Engineer: This site on a type II toxin-antitoxin system PemK/MazF family toxin mixes charged side chains, hydrophobic patches and exposed backbone. An antibody Fv has to cover the greasy parts while compensating the polar groups it strips of water.

The target is: MKGDIVFVRFPYTDMTNAKPRPALVLHEEKDEVVLAYISSRVPIVPTKTDVLVLRSDSFFEATGLKRDSVIKLSVLATLKKWFIEGLFGEADGTLRHEINTKLALCYRL

The starting Fv is: VH: EVQLVQSGAEVKKPGSSVKVSCKASGYNITSSRMHWVRQAPGQGLEWIGEIYAYYSVIKYNQKFKDRATLTVDKSTSTAYMELSSLRSEDTAVYYCARGPFQETASVIAVWGQGTLVTVSS VL: DIQMTQSPSSVSASVGDRVTITCKASQSVGIYLAWYQQKPGKSPKLLIYKASNLYSGVPSRFSDSGSGTDFTLTISSLQPEDFATYFCQQDFSEVYTFGGGTKVEIK

Analyst: Every structure and change in binding here is predicted, not measured. Numbering runs sequentially along each chain, without an antibody scheme.

Engineer: Will light-chain G30N+E94N let the binder engage more strongly?

Analyst: No, far less strongly, by prediction. Light-chain G30 grazes target T16 and N17, and light-chain E94 rests against target W82. The variant has no reliable pose to explain the loss, and the start remains the incumbent.

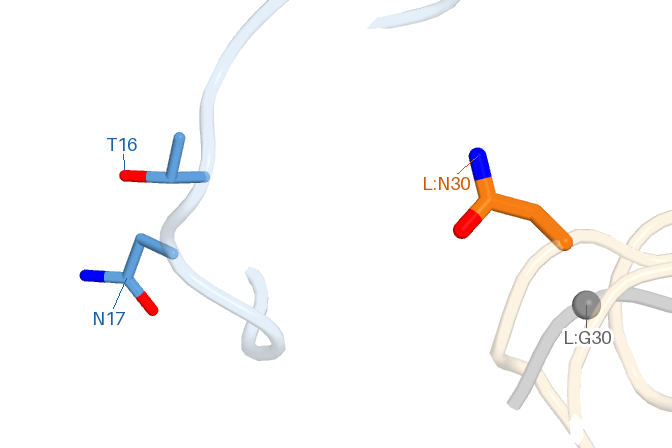
Light-chain G30N near target T16 and N17, with the old residue gray, the new one orange and the target blue. These views use one predicted model apiece and draw its polar contacts as dashes; the discussion ignores those that don't recur across predictions.

Engineer: Does light-chain V29G+Y32R enhance binding?

Analyst: No, it sharply reduces predicted binding. Light-chain V29 only brushes the target, but light-chain Y32 lies against target R9 and hydrogen-bonds to the A18 backbone. Arginine might repel R9, though no dependable pose confirms that.

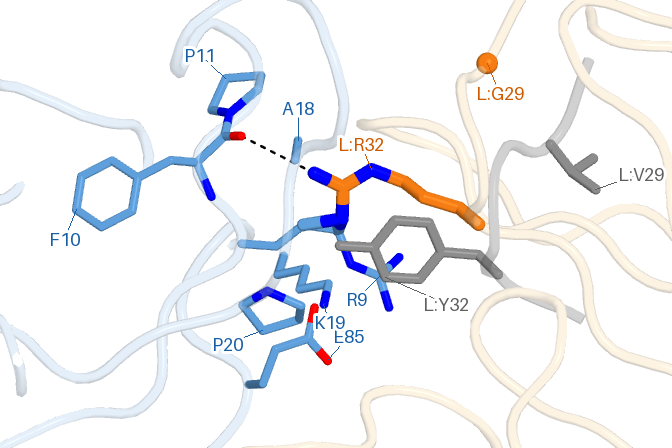
Light-chain V29G+Y32R near target R9, A18 and P20.

Engineer: Is the binder worse after heavy-chain V57W + light-chain F92Q?

Analyst: Yes, it is predicted to bind worse. The tryptophan reaches beyond target K81 to M1 and I84, while the glutamine loses phenylalanine's contact with target T16 and its backbone bond to R9. The pose shifts and hydrogen bonds to target W82 and D4 disappear, perhaps through crowding.

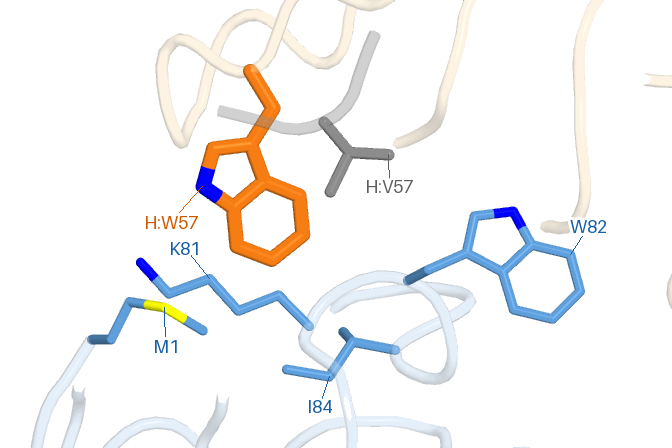
Heavy-chain V57W near target M1, K81, W82 and I84.

Engineer: What happens to affinity with heavy-chain Q102P+S106H?

Analyst: Predicted affinity rises, making this the incumbent. In CDR-H3, proline settles against target F7 and F88, which glutamine hardly reached. Histidine gives up serine's hydrogen bond to target E85 and finds no stable partner. A nonpolar ring on an aromatic patch plausibly explains the gain, but neither mutation is isolated.

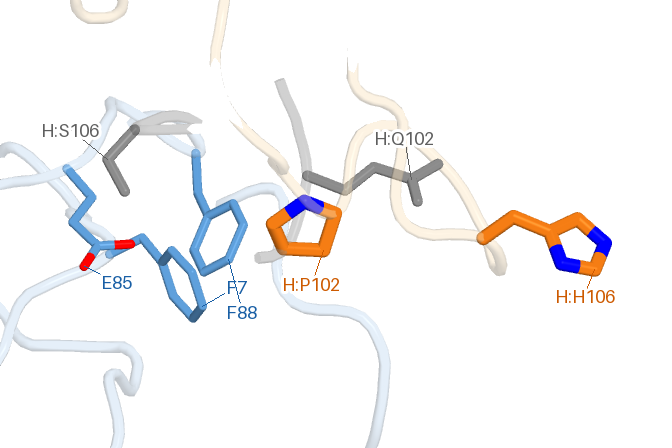
Heavy-chain Q102P+S106H near target F7, E85 and F88.

Engineer: What is the consequence of heavy-chain R33K + light-chain G30I?

Analyst: Greatly reduced binding is predicted, with no trustworthy pose. Heavy-chain R33 hydrogen-bonds to the target backbone at K81, W82 and I84, while light-chain G30 has no lasting contact. Which mutation is responsible is unclear.

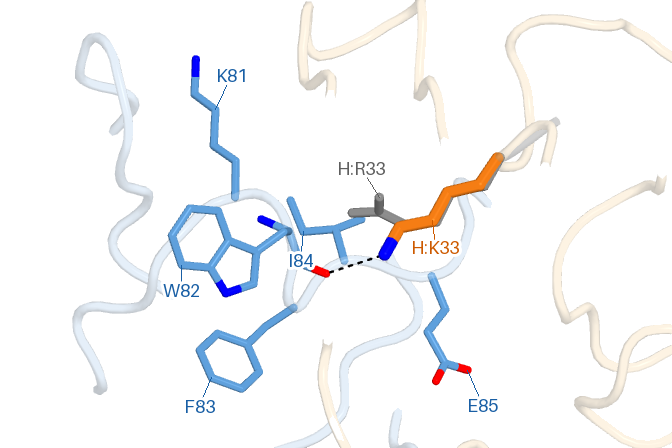
Heavy-chain R33K near target K81, W82 and I84.

Engineer: Does heavy-chain E50V+Y55W + light-chain E94W help or hurt?

Analyst: It hurts predicted binding badly. Valine cannot keep heavy-chain E50's hydrogen bond to target W82. Heavy-chain W55 still packs broadly but loses tyrosine's bonds to target M1 and D4, and light-chain W94 forfeits the incumbent's salt bridge to target K80. Extra hydrophobic surface seems a poor substitute for these polar pairings.

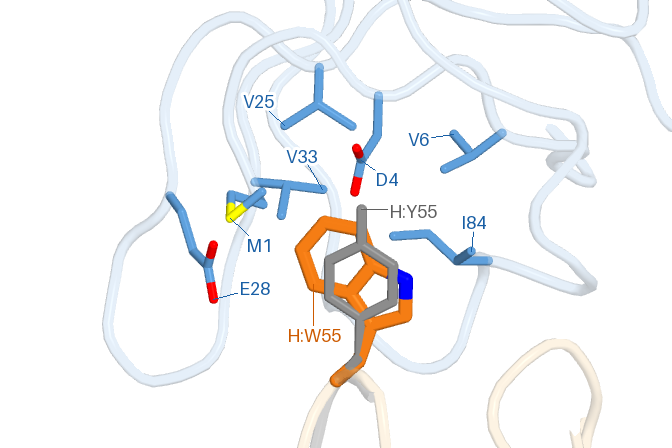
Heavy-chain Y55W near target M1, D4, V25 and V33.

Engineer: Will heavy-chain V57F + light-chain S93R strengthen engagement?

Analyst: No, modelled engagement is far weaker. Heavy-chain V57 sits against target K81 and W82, and light-chain S93 skims that tryptophan. Added bulk, or positive charge near the target's lysines, could interfere, but there is no credible pose to check.

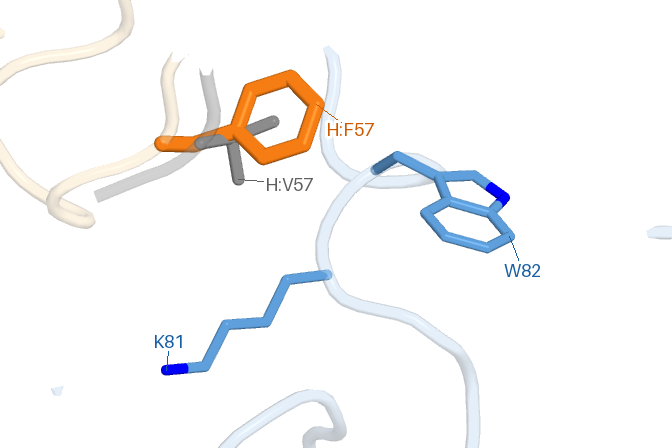
Heavy-chain V57F near target K81 and W82.

Engineer: Does heavy-chain R33K + light-chain Y96Q enhance binding?

Analyst: No, computed binding drops steeply, and no pose is convincing. Lysine has fewer hydrogen-bond donors than arginine to offer the target backbone, which may matter in this incumbent. Light-chain Y96 only grazes target W82, but its loss cannot be dismissed.

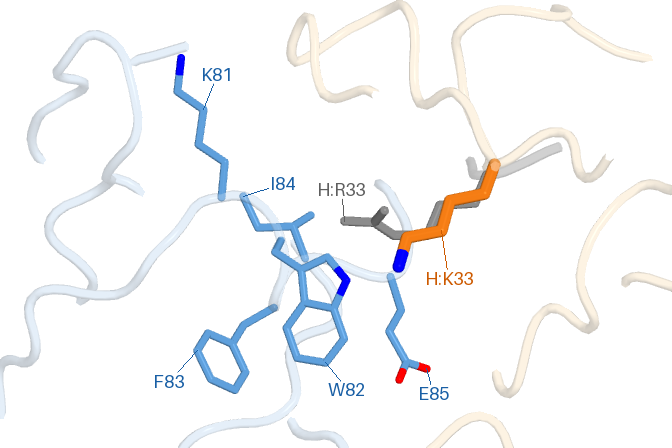
Heavy-chain R33K beside target K81 through E85.

Engineer: Is the binder worse after heavy-chain S31L+Y52V + light-chain Y32D?

Analyst: Yes, far worse in the prediction, without a reliable pose. Heavy-chain S31 and Y52 both hydrogen-bond to the target's L87 backbone, and the tyrosine covers target I84 and G86. Light-chain Y32 covers target R9 and P20. Removing both rings probably strips packing from separate parts of the site.

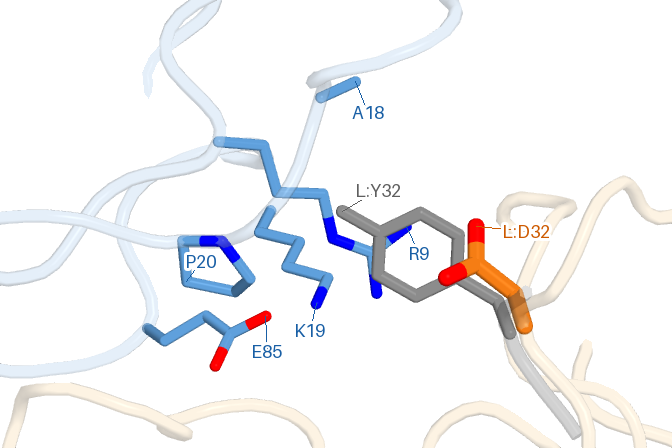
Light-chain Y32D, laid onto the earlier pose, near target R9, A18 and P20.

Engineer: What happens to affinity with heavy-chain S31R+Y54R+V57D?

Analyst: Computed affinity rises, and this design becomes the incumbent. Heavy-chain R54 trades tyrosine's hydrogen bond to target D4 for salt bridges with D4 and E90, still touching L87. Heavy-chain R31 keeps the backbone pairing with target L87 and adds a bond to the F88 backbone. Heavy-chain D57 stays against target K81. Better charge matching likely outweighs contacts lost elsewhere, though the credit belongs to the set.

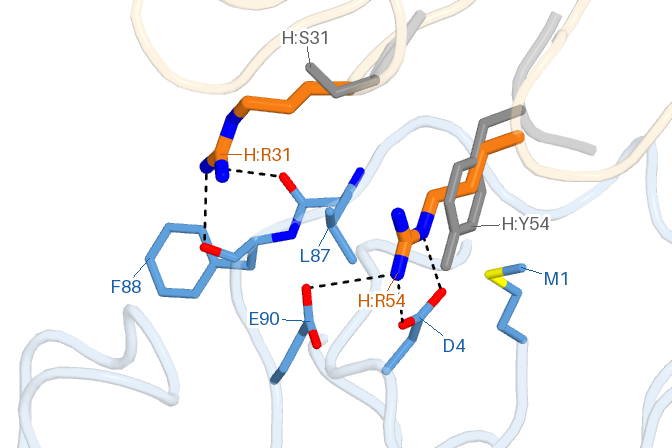
Heavy-chain S31R+Y54R near target D4, L87, F88 and E90.

Engineer: What follows from heavy-chain S32D + light-chain Y32I+E94D?

Analyst: Much weaker predicted binding. Heavy-chain S32 lies by target E85, which could repel aspartate. Light-chain Y32 contacts target R9, and shortening light-chain E94 might strain its salt bridge to target K80. Without a dependable pose, these remain guesses.

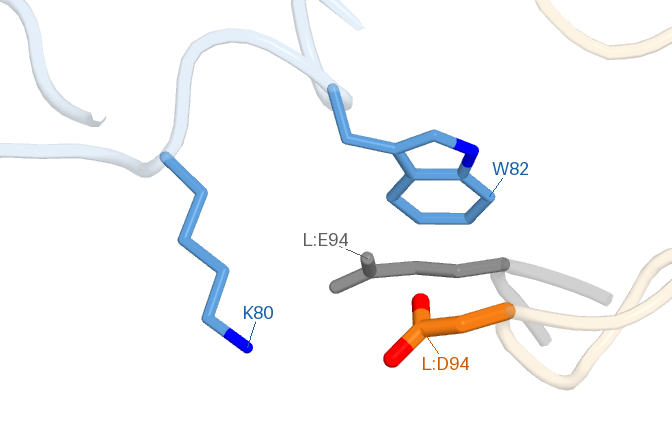
Light-chain E94D, laid onto the earlier pose, near target K80 and W82.

Engineer: Does light-chain Y32E+E94Y help or hurt?

Analyst: It hurts predicted binding. The new glutamate loses contact with target R9 despite their opposite charges. The new tyrosine still touches target W82 but cannot form the K80 salt bridge. Hydrogen bonds from other binder residues to target W82 and R9 also vanish.

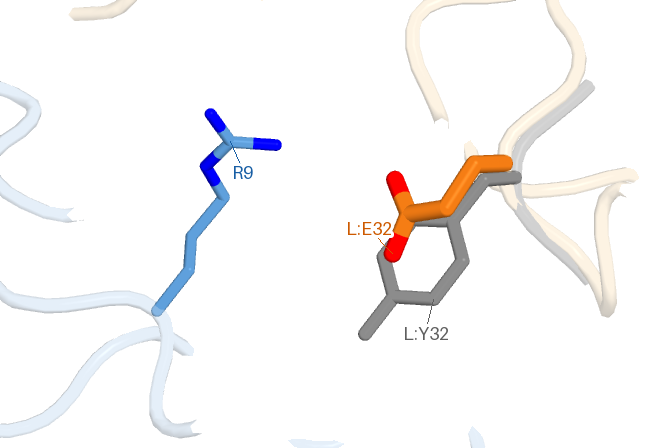
Light-chain Y32E near target R9.

Engineer: Will heavy-chain R31V+Y55H + light-chain Y32E engage the target more strongly?

Analyst: No, far less strongly by prediction, with no settled pose. Heavy-chain Y55 nestles among target M1, V6, E28, V33, K81 and I84 and bonds to D4, a space histidine may fill poorly. The design also removes the arginine beside target L87 and F88 and the ring on target R9, so the cause is unresolved.

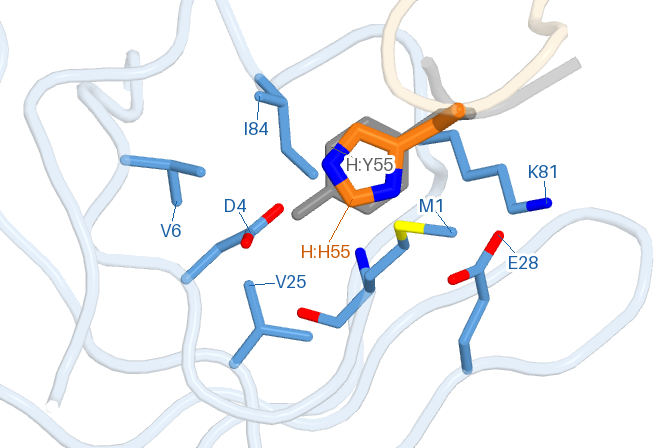
Heavy-chain Y55H, laid onto the earlier pose, near target M1, D4, V6 and I84.

Engineer: Does heavy-chain N28D+Y52F enhance binding?

Analyst: Yes, it enhances predicted binding and becomes the incumbent. Heavy-chain F52 keeps the packing on target I84 and G86 but loses tyrosine's bond to the L87 backbone. Heavy-chain position 28 has no persistent contact before or after. The contacts do not explain this gain.

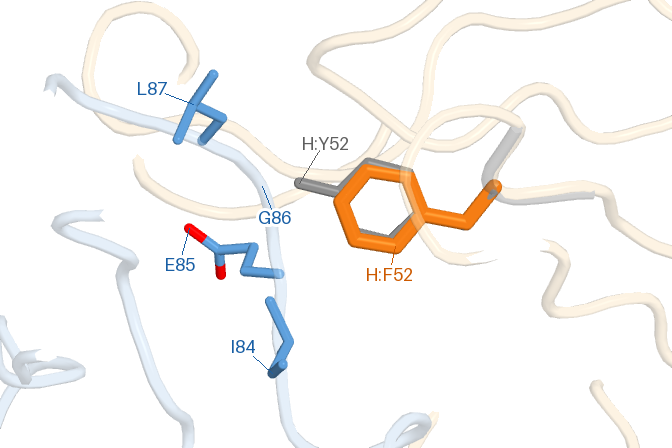
Heavy-chain Y52F near target I84, G86 and L87.

Engineer: Is this incumbent worse after heavy-chain R33K + light-chain Y96Q?

Analyst: No, it is predicted to bind about the same, so the incumbent stays. Lysine bonds to the target backbone at W82 and I84, where arginine used K81 and I84. Light-chain position 96 makes no stable contact either way, and other contacts come and go. This pair was very costly earlier, so its effect apparently depends on the surrounding sequence.

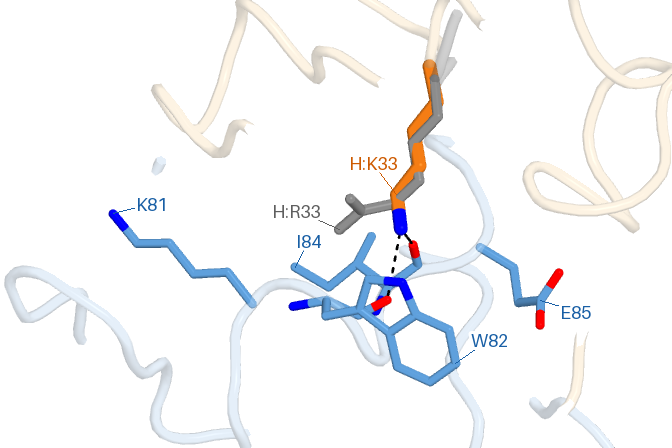
Heavy-chain R33K near target K81, W82, I84 and E85.

Engineer: Which design is best overall?

Analyst: The one carrying heavy-chain N28D+S31R+Y52F+Y54R+V57D+Q102P+S106H, with the light chain unchanged. Its predicted binding is far better than the start's, and its interface is confidently modelled.

Its sequence is: VH: EVQLVQSGAEVKKPGSSVKVSCKASGYDITRSRMHWVRQAPGQGLEWIGEIFARYSDIKYNQKFKDRATLTVDKSTSTAYMELSSLRSEDTAVYYCARGPFPETAHVIAVWGQGTLVTVSS VL: DIQMTQSPSSVSASVGDRVTITCKASQSVGIYLAWYQQKPGKSPKLLIYKASNLYSGVPSRFSDSGSGTDFTLTISSLQPEDFATYFCQQDFSEVYTFGGGTKVEIK

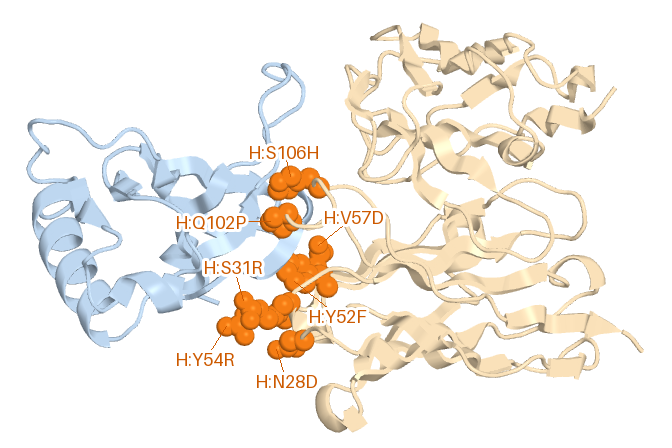
The final complex, with the target pale blue, the binder pale orange and side chains that differ from the start as orange spheres.

Engineer: What does this target want from a binder?

Analyst: On the heavy chain, the predictions favor arginine at 54 beside target D4 and E90, and hydrogen-bond donors at 31 and 33 for exposed target backbone. They favor a ring at 52 over target I84 and G86, tyrosine at 55 for packing and bonding to target D4, and compact aspartate at 57 by target K81. Heavy-chain P102 suits target F7 and F88, while heavy-chain H106 ends up bonding to target E85. On the light chain, they favor keeping Y32 against target R9, and E94 by target K80 and W82.

They disfavor designs that replace those light-chain residues or heavy-chain Y55, or put large aromatics at heavy-chain 57. Every mutation comes with companions, so each single-position preference is an inference.